Walking a nanobody interface on an archaeal I42-family protein

The most distinctive residue of this binding site is a tryptophan, carried on a loop of the target where a partner can reach it. Beside it sit an arginine and a glutamate, and beyond them lie strands whose backbones can pair with a binder. The target is a protease inhibitor I42 family protein from Archaea, and the sequence shown may be one domain of it. The binder is a nanobody, a single antibody domain that reaches its target mainly through three loops, CDR1, CDR2 and CDR3. Every structure and every binding outcome below is computed, and none has been tested in the laboratory.

Target sequence: MPSKIELIVGEKHSLRLKGLGAAGYNWEYRIEEIEKVVSVSLDFVDDGKKTGPLPPGYSLDVLVTIEALVPGHATIQLAQQRSWEKGKHPLKKHIIEIFVKS

Starting nanobody sequence: QVQLQESGGGLVQPGGSLRLSCAASGRTISNADASWFRQAPGKEREFVAVALRNSGNIFYADSVQGRFTVSRDDAKNTVYLQMNSLKPEDTAVYYCAILDRGGGRYSGWYWGQGTQVTVSS

In silico complex, binder last:
Amino acid sequence: MPSKIELIVGEKHSLRLKGLGAAGYNWEYRIEEIEKVVSVSLDFVDDGKKTGPLPPGYSLDVLVTIEALVPGHATIQLAQQRSWEKGKHPLKKHIIEIFVKS
Amino acid sequence: QVQLQESGGGLVQPGGSLRLSCAASGRTISNADASWFRQAPGKEREFVAVALRNSGNIFYADSVQGRFTVSRDDAKNTVYLQMNSLKPEDTAVYYCAILDRGGGRYSGWYWGQGTQVTVSS
Repeated sequence: MPSKIELIVGEKHSLRLKGLGAAGYNWEYRIEEIEKVVSVSLDFVDDGKKTGPLPPGYSLDVLVTIEALVPGHATIQLAQQRSWEKGKHPLKKHIIEIFVKS
Repeated sequence: QVQLQESGGGLVQPGGSLRLSCAASGRTISNADASWFRQAPGKEREFVAVALRNSGNIFYADSVQGRFTVSRDDAKNTVYLQMNSLKPEDTAVYYCAILDRGGGRYSGWYWGQGTQVTVSS
């Protein structure tokens, strides 16, 4: 998992994260920025058709897409956690510094 | 703000059926993953099912696969959970949850207040 990413305005960068959604853990993000420098989205990776029931405990991966909107700096925090468990540490956490140039 | 209101819970005998509804207000749910969770007394809240916003594919917990069906009606801004062949271990408070996965500075879950389902003879 990179700790620093440099982007040019209009560029998209994708990261694939292991999911544990079947166990109730979800990836969530938070962006710290002075103005809107990046856009972030999360999508389940659904590779389409399966010919039978999913294996027990199967969880979909998550694709994080970061789009550079304007020059600047943003910090993205990604946490894998159960949103109802207040005060608990996330199962995994990543902090990514984004630098966007024109 | 998104508000979710569950309905349709109640008392049912083993083998019976119930249909839960979750009406959303404050924004449309078409851009969100719609899901159901449940929490039995003394247990942690657990995943039941999710209907994905993009593909429309639906994924279920192993314990409910084949018995429960999630659907949604984006025109009515509502998510449903059809529960068939109910068992005593399905007794729980059922929560509707909507995950808004992008566009803002935070991703986040929006939760309903829950509806009680009791499966007992």

Residues are numbered sequentially along each chain as shown, not by an antibody numbering scheme.

The loop tryptophan is Trp84 of the target. In the starting model, the binder's framework residues Phe37, Arg45 and Trp111 pack against it, while binder Glu44 forms a salt bridge with target Arg82. CDR2 faces an acidic, partly greasy patch: binder Arg53 pairs with target Asp43, Asn54 hydrogen-bonds to Asp43, Ser55 and Asn57 hydrogen-bond to Asp46, and Leu52 and Phe59 pack nearby. CDR3 runs along the target strands, where the backbones of binder Arg101, Arg105 and Ser107 pair with those of target Leu42, Ile31 and Tyr29. This starting sequence is the first working design. Each trial changes the working design, and a variant replaces it only if it is predicted to bind better.

The first trial makes one swap near the end of CDR3, W109S. The sequence containing W109S is predicted to bind the target more tightly, so it becomes the working design. Trp109 packed on target Asn26 and Ser83; Ser109 instead hydrogen-bonds to Ser83. A small polar side chain plausibly suits these polar neighbors while the rest of the loop is as it stands. Elsewhere, binder Phe37 gains packing on Gly24 and Leu99 on Phe44, while Arg105 loses its packing on Glu33.

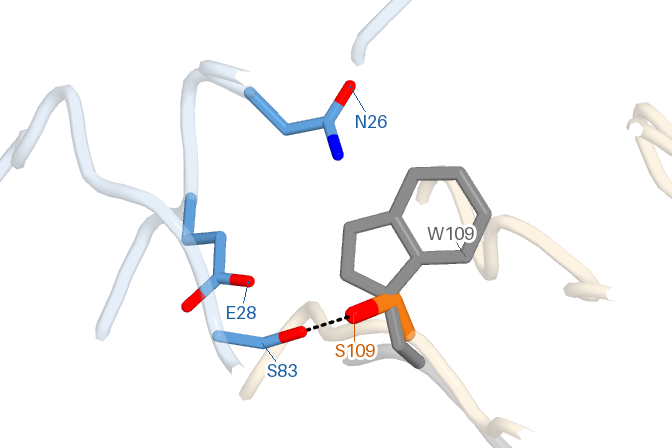
W109S on the binder, with the old side chain in gray, the new one in orange, and target residues Asn26, Glu28 and Ser83 in blue. Each close-up shows one of several predicted models, with close polar atoms joined by dashes; the text counts only contacts that most of the models share.

The next trial joins two neighboring CDR3 swaps, S107G + G108Y. With them in place, the target is expected to be engaged far worse than by the working design, which stays as it was. Ser107 had paired backbone to backbone with target Tyr29, and its side chain also hydrogen-bonded to that residue's backbone. Gly108 made only slight contact with Glu28. The variant's model is too uncertain to show what replaces these contacts. Glycine removes a side chain and tyrosine adds a large one, and the trial cannot say which matters more.

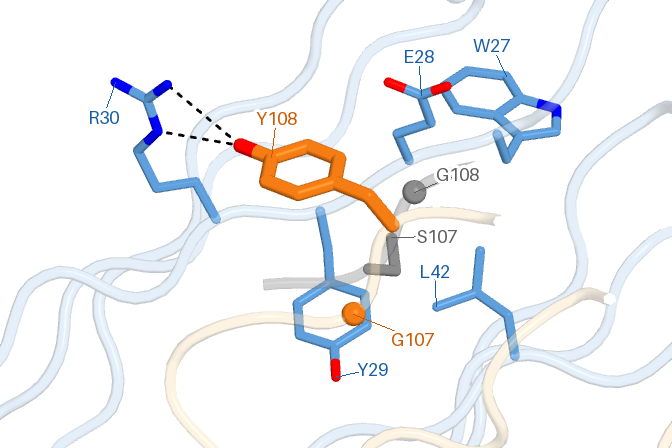
S107G and G108Y on the binder, near target residues Glu28, Tyr29 and Arg30.

Four swaps come next, one in CDR2 and three in CDR3: N54S + G103T + Y106K + S107G. This variant is annotated, by prediction, as affinity-lowering, and the working design is kept. Asn54 loses its hydrogen bond to target Asp43, and Thr103 no longer makes the backbone hydrogen bonds that Gly103 made to Tyr29 and Val40. Gly107 keeps its backbone pairing with Tyr29 but not the serine side chain's bond. Lys106 still packs on Arg30, yet brings a second positive charge close to it, which is probably unfavorable. The swaps arrive together, so their separate costs are unknown.

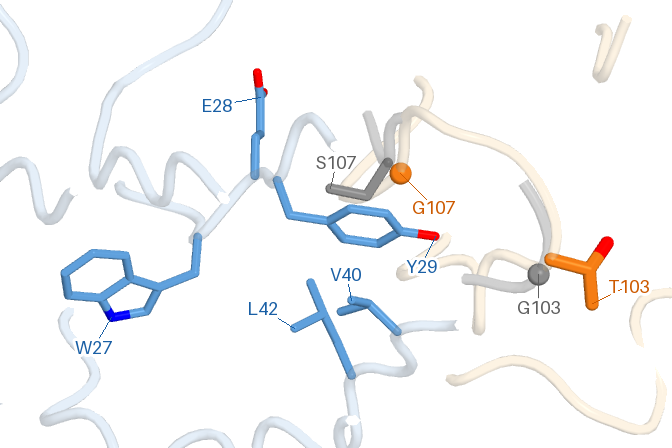
S107G and G103T on the binder, near target residues Tyr29, Val40 and Leu42.

Another CDR3 set follows: L99V + R101Y + G103A + G108S. If these swaps are made, the binder is expected to bind the target far worse, and they are not carried forward. In the working design, Leu99 packs on target Phe44, Arg101 packs on Leu42 and Phe44 and pairs with Leu42 through its backbone, and Gly103 makes backbone hydrogen bonds to Tyr29 and Val40. No dependable placement emerges for the variant, so the fate of these contacts is unknown. One possible reason is that Gly103 has little room for even a methyl group, but the trial does not isolate it.

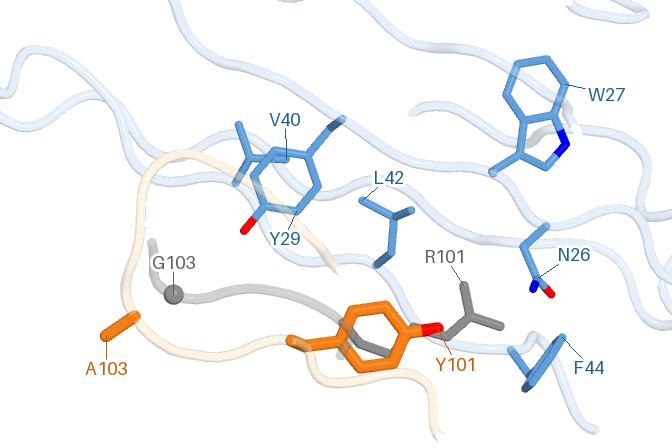
R101Y and G103A on the binder, near target residues Tyr29, Val40, Leu42 and Phe44.

The trial after that moves to CDR1 with a single swap, D33M. What is modeled in this case is D33M, and it appears to impair binding to the target, so Asp33 stays. Both Asp33 and Met33 pack on target Phe44. Around them, Arg101 loses its packing on Phe44 and Arg105 gains packing on Glu33. The swap trades a charged side chain for a neutral, greasy one, but these contacts alone do not explain the loss.

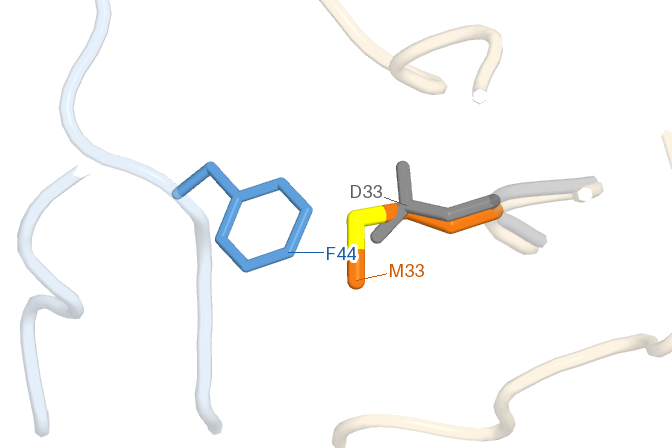
D33M on the binder, beside target residue Phe44.

Now CDR2 and CDR3 change together, with I58T + L99F. The sequence containing both swaps is predicted to bind the target more tightly, and it becomes the working design. Residue 58 has no lasting contact with the target before or after. Leu99 packed on target Phe44, whereas Phe99 packs on Asn26, and Arg101 now hydrogen-bonds to Asn26. Against that, Arg101 loses its packing on Phe44 and Gly103 loses its backbone hydrogen bonds to Tyr29 and Val40. The larger aromatic ring at 99 may help by covering more surface, though the pair was not separated here.

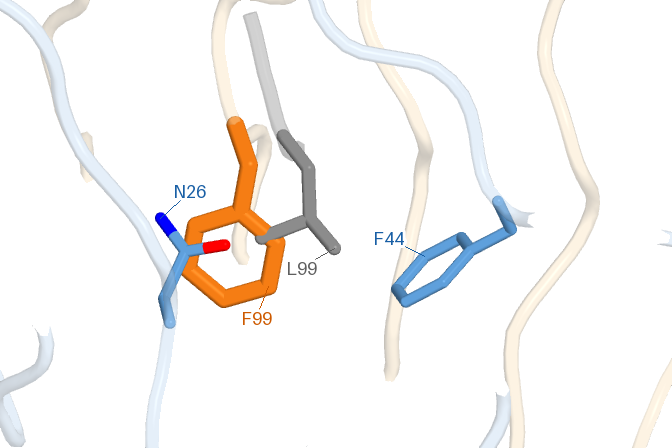
L99F on the binder, near target residues Asn26 and Phe44.

Four CDR3 swaps follow: R101I + S107G + G108Y + S109W. The last of them restores the tryptophan of the starting sequence. With all four in place, the target is predicted to be engaged better than by the working design, so they are carried forward. Arg101 had bonded to target Asn26 and Leu42, and Ile101 makes only light contact with Tyr29 and Ser41. In exchange, Tyr108 packs on Glu28, while Trp109 packs on Asn26, Glu28 and Phe44 and adds a backbone hydrogen bond to Glu28. Phe99 now packs on Tyr29 and Leu42. The two added aromatic rings probably give the loop broader contact, but the benefit belongs to the set, not to any one swap.

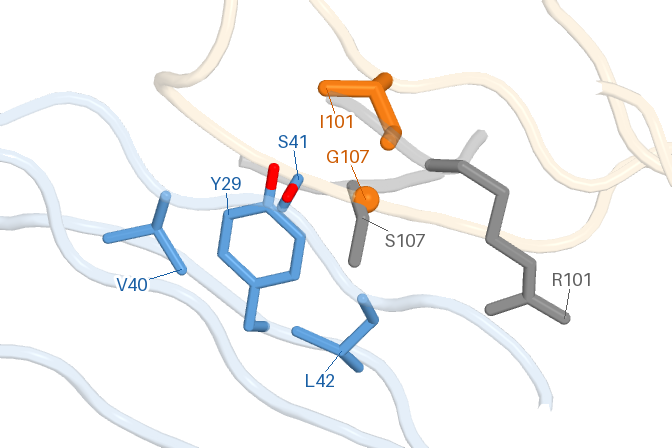
R101I and S107G, with the old binder laid onto the new pose, near target residues Tyr29, Val40, Ser41 and Leu42.

The same stretch is altered again with R105F + G107N + Y108S + W109Y. This variant is annotated, by prediction, as strongly affinity-lowering, and the working design stands. Before the swaps, Arg105 forms a salt bridge with target Glu33, Gly107 pairs with the backbone of Tyr29, and Tyr108 and Trp109 pack on Glu28. The variant has no trustworthy pose from which to read new contacts. Phenylalanine cannot replace arginine's positive charge opposite Glu33, which may be part of the cost, although the other three swaps could matter as much.

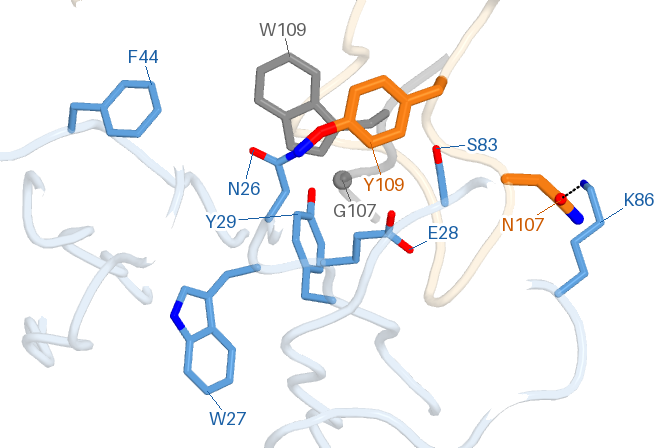
W109Y and G107N on the binder, near target residues Asn26, Glu28, Tyr29 and Phe44.

A single CDR3 swap, Y106L, is next. If Y106L is made, the binder is expected to bind the target far worse, so Tyr106 is kept. The backbone of Tyr106 hydrogen-bonds to target Tyr29. Leu106 loses that bond and packs on Arg30, while neighboring Gly104 loses its backbone pairing with Val40. Leucine has neither the ring nor the hydroxyl of tyrosine, and the loop seems to hold its strand contacts less well without them.

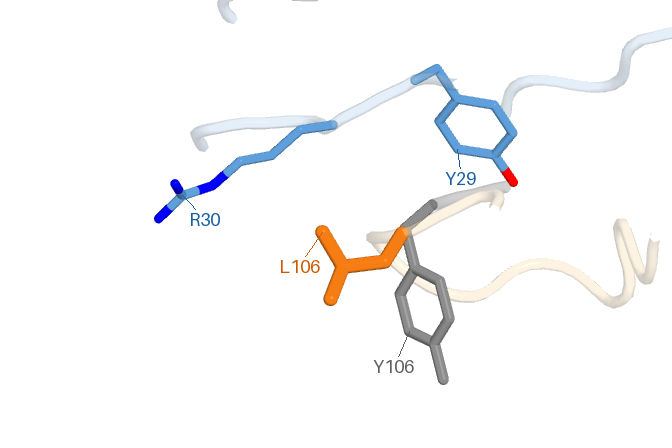
Y106L on the binder, near target residues Tyr29 and Arg30.

Two CDR2 swaps and two CDR3 swaps are then combined: L52I + R53F + F99E + G103M. What is modeled in this case is all four together, and they appear to impair binding to the target severely. The working design is unchanged. The nanobody sits differently on the target, so the contacts shift as a group. Ile52 packs on Trp84 in place of Phe44 and Asp46, Phe53 packs on Phe44 and gives up the salt bridge with Asp43, and Glu99 lies close to the like-charged Glu28. Losing one favorable charge pair and gaining a repulsive one is a reasonable partial explanation.

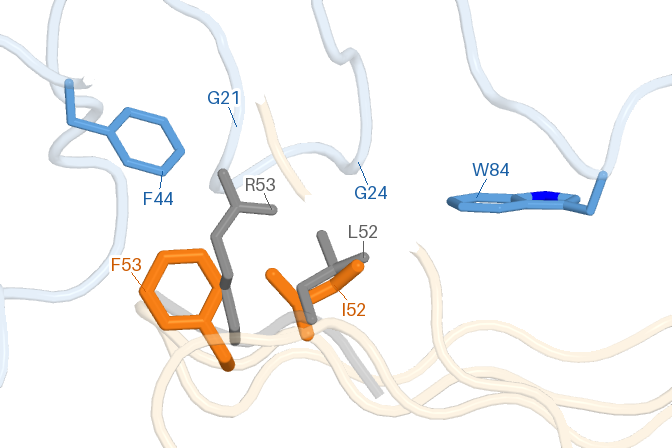
L52I and R53F, with the old binder laid onto the new pose, near target residues Gly24, Phe44 and Trp84.

Next comes N57D in CDR2 with three glycine replacements in CDR3: N57D + G103F + G104V + G107D. The sequence containing these swaps is predicted to bind the target far more loosely, and it is set aside. Asn57 hydrogen-bonds to target Asp46 and to the backbone of Lys49, and packs on Lys50. The three glycines make backbone hydrogen bonds to Lys36, Val40 and Tyr29 respectively. The variant's placement is too unsure to interpret. Side chains added at all three glycines may crowd the strand, but no single swap can be blamed.

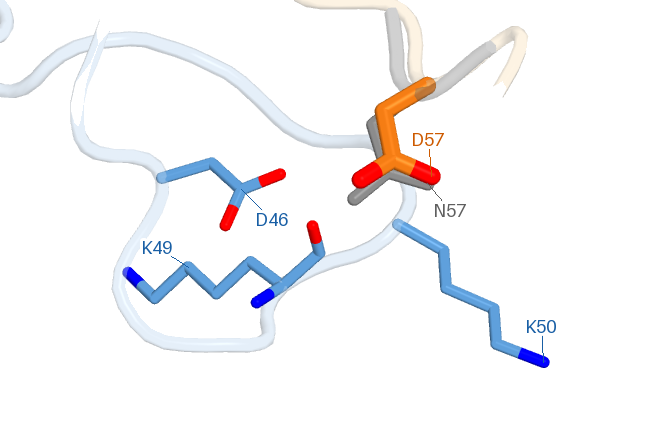
N57D, with the variant laid onto the earlier design's pose, near target residues Asp46, Lys49 and Lys50.

The following set is L52K + N54R + G104E + Y108W. With these swaps in place, the target is expected to be engaged far worse than by the working design, which remains. Lys52 still packs on target Phe44 but no longer on Asp46. Arg54 loses the hydrogen bond to Asp43 without a lasting replacement. Glu104 gives up backbone pairing with Val40 for a backbone hydrogen bond to Lys36, and Trp108 only grazes Glu28 and Tyr29. The bulkier side chain at 104 may disturb the strand pairing, though the shared result does not prove it.

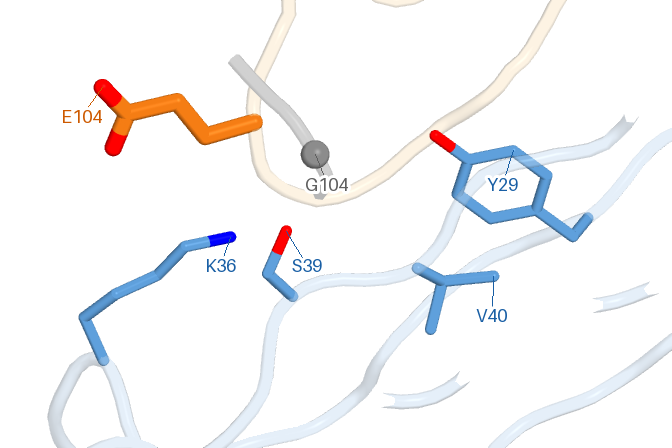
G104E on the binder, near target residues Tyr29, Lys36 and Val40.

One swap, T58I, now returns CDR2 position 58 to its starting residue. This variant is annotated, by prediction, as affinity-preserving: it ranks about level with the working design, which keeps Thr58. In the current model Thr58 pairs through its backbone with target Lys50 and Gly52, and bonds to Thr51 as well, yet Ile58 has no lasting contact. Leu52 gains packing on Leu60, and Gly104 and Arg105 gain hydrogen bonds, which may offset the loss. Either residue is tolerated here, which hints that Phe99 mattered more when the two arrived together, although the loop has changed since then.

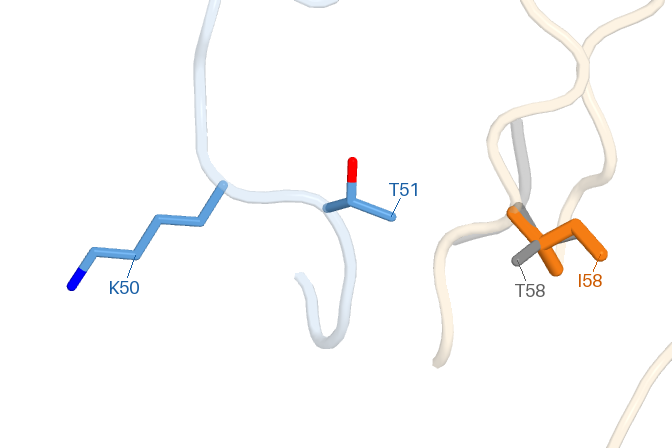
T58I on the binder, near target residues Lys50 and Thr51.

Two conservative CDR2 swaps follow, R53K + F59V. If they are made, the binder is expected to bind the target about equally well, so the working design is retained. Lys53 keeps both the salt bridge with target Asp43 and the hydrogen bond to the backbone of Leu42, consistent with its positive charge. Val59 is smaller than phenylalanine and packs only on Leu54, losing Asp46, Lys49 and Leu60. New packing by Leu52 on Leu60 may make up some of the difference.

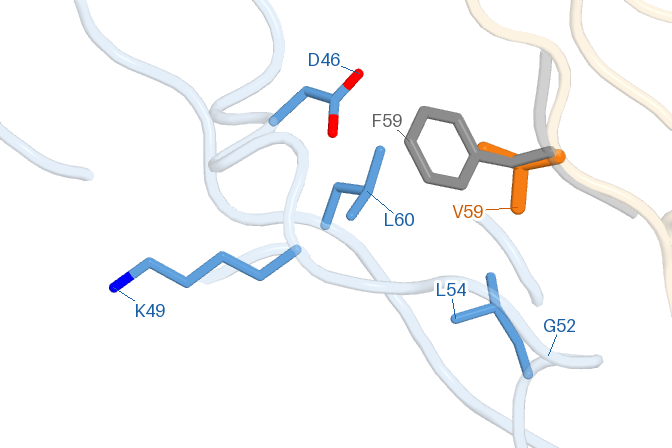
F59V on the binder, near target residues Asp46, Lys49, Leu54 and Leu60.

Position 53 is then tested alone with R53Y. What is modeled in this case is R53Y, and it appears to impair binding to the target severely, so Arg53 stays. Its salt bridge with target Asp43 and bond to the backbone of Leu42 are at stake, and the variant yields no reliable pose to show what becomes of them. Tyrosine can hydrogen-bond, but it carries no positive charge to balance the aspartate, which is a likely reason for the drop.

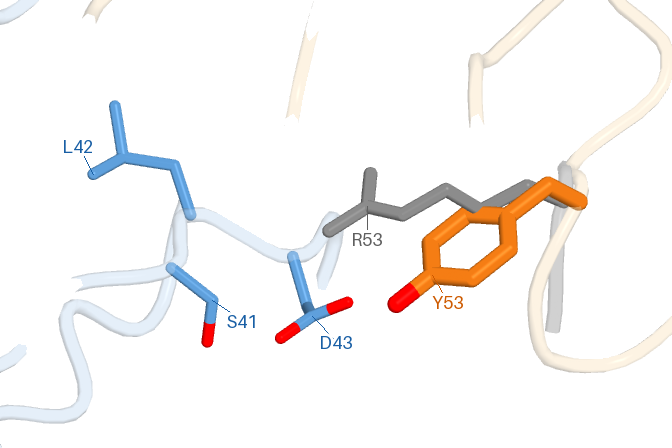
R53Y, with the variant laid onto the earlier design's pose, near target residues Leu42 and Asp43.

Another lone swap, Y108G, removes the CDR3 tyrosine side chain. The sequence containing Y108G is predicted to bind the target far more loosely, and Tyr108 is kept. Tyr108 packs on target Glu28, while Gly108 scarcely meets it. Phe99 also loses its packing on Tyr29, Gly104 its pairing with Val40, and Trp109 its backbone bond to Glu28. Within this version of the loop, the aromatic side chain at 108 therefore appears to matter in its own right, probably through its bulk.

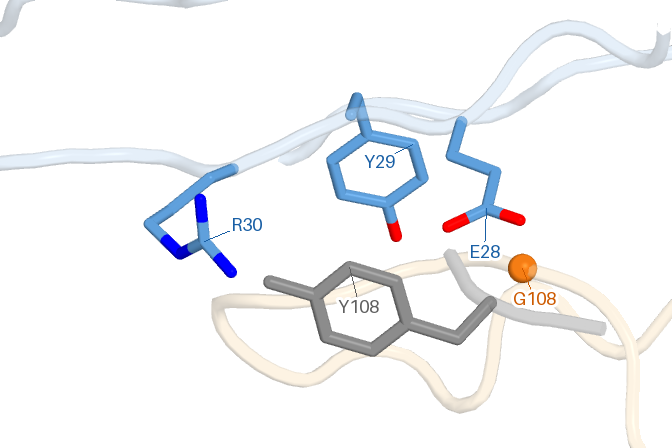
Y108G on the binder, near target residues Glu28, Tyr29 and Arg30.

A wider combination comes next: R53P + F99Y + R105F + G107K. With these swaps in place, the target is expected to be engaged far worse than by the working design, which is unchanged. The binder settles in a different pose. Pro53 makes no lasting contact where Arg53 met Asp43, and Phe105 packs on Tyr29 but cannot form the salt bridge with Glu33. Tyr99 moves from Tyr29 and Leu42 to Glu28 and Ser83, and Lys107 loses the backbone pairing with Tyr29. The removal of two positive charges that face target acids probably contributes.

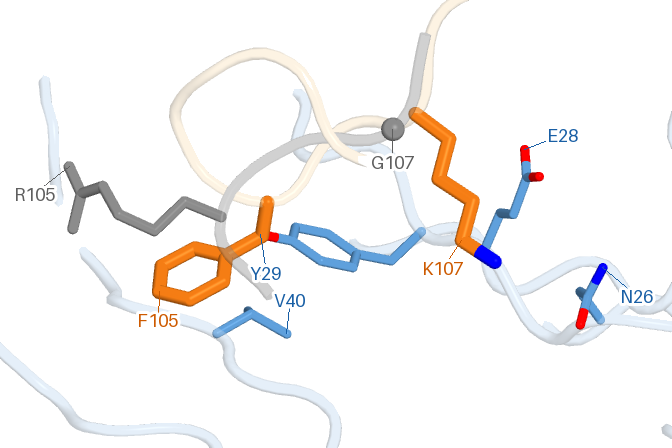
R105F and G107K, with the old binder laid onto the new pose, near target residues Asn26, Glu28, Tyr29 and Val40.

In the last trial, N57I alone changes CDR2. This variant is annotated, by prediction, as strongly affinity-lowering, so Asn57 remains. Asn57 hydrogen-bonds to target Asp46 and to the backbone of Lys49, and packs on Lys50. The variant's pose is too uncertain to compare directly, but isoleucine's side chain cannot make hydrogen bonds, a poor match for such polar surroundings.

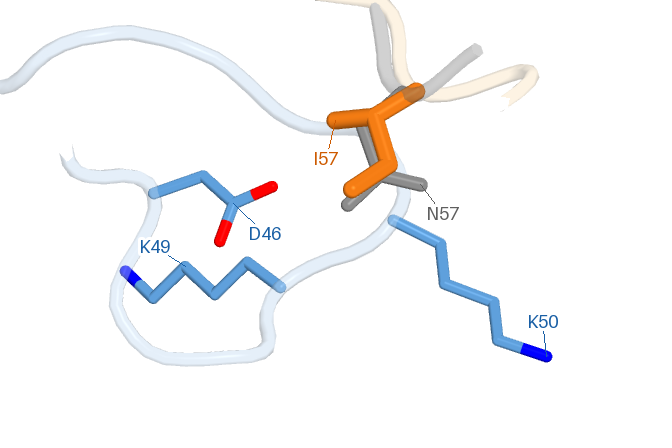
N57I, with the variant laid onto the earlier design's pose, near target residues Asp46, Lys49 and Lys50.

The overall best design is therefore the one formed when R101I + S107G + G108Y + S109W joined the working design. Relative to the start it carries I58T + L99F + R101I + S107G + G108Y, with Trp109 back in place. It is predicted to bind far better than the starting sequence, and its modeled interface is held with moderate confidence.

Final nanobody sequence: QVQLQESGGGLVQPGGSLRLSCAASGRTISNADASWFRQAPGKEREFVAVALRNSGNTFYADSVQGRFTVSRDDAKNTVYLQMNSLKPEDTAVYYCAIFDIGGGRYGYWYWGQGTQVTVSS

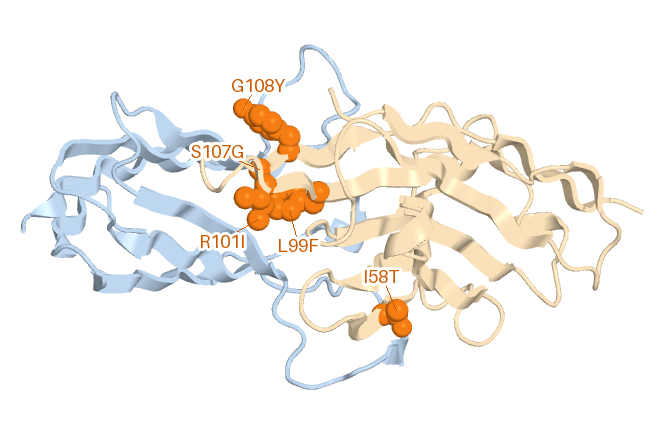
The whole final complex, with the target in pale blue, the binder in pale orange, and the side chains that differ from the start as orange spheres.

What the predictions favor for this target is a CDR2 that answers its charges and a CDR3 that lies along its strands. At binder position 53 they favor a positive side chain facing target Asp43: lysine, tried with F59V, holds level, while tyrosine alone is far worse. Position 57 favors asparagine near Asp46 and Lys49; isoleucine alone is far worse, and aspartate fails only in company. Position 58 accepts threonine or isoleucine, and position 59 seems to tolerate valine. In CDR1, Asp33 is preferred to methionine, for reasons the contacts leave unclear.

In CDR3, the predictions favor tyrosine at 106 and, in the final loop, tyrosine at 108, since the single swaps Y106L and Y108G are both far worse. Phenylalanine at 99 and tryptophan at 109 belong to the best design, but their value depends on their neighbors: at 109, serine was better than tryptophan in the original loop, and tryptophan returned successfully only with other changes. Arginine at 105, opposite Glu33, looks worth keeping, as do the glycines at 103, 104 and 107 beside the strands, though their replacements were tried only in combinations. The main things to avoid are losing the positive charge that faces Asp43, placing a greasy side chain at 57, and stripping the aromatic side chains from 106 and 108.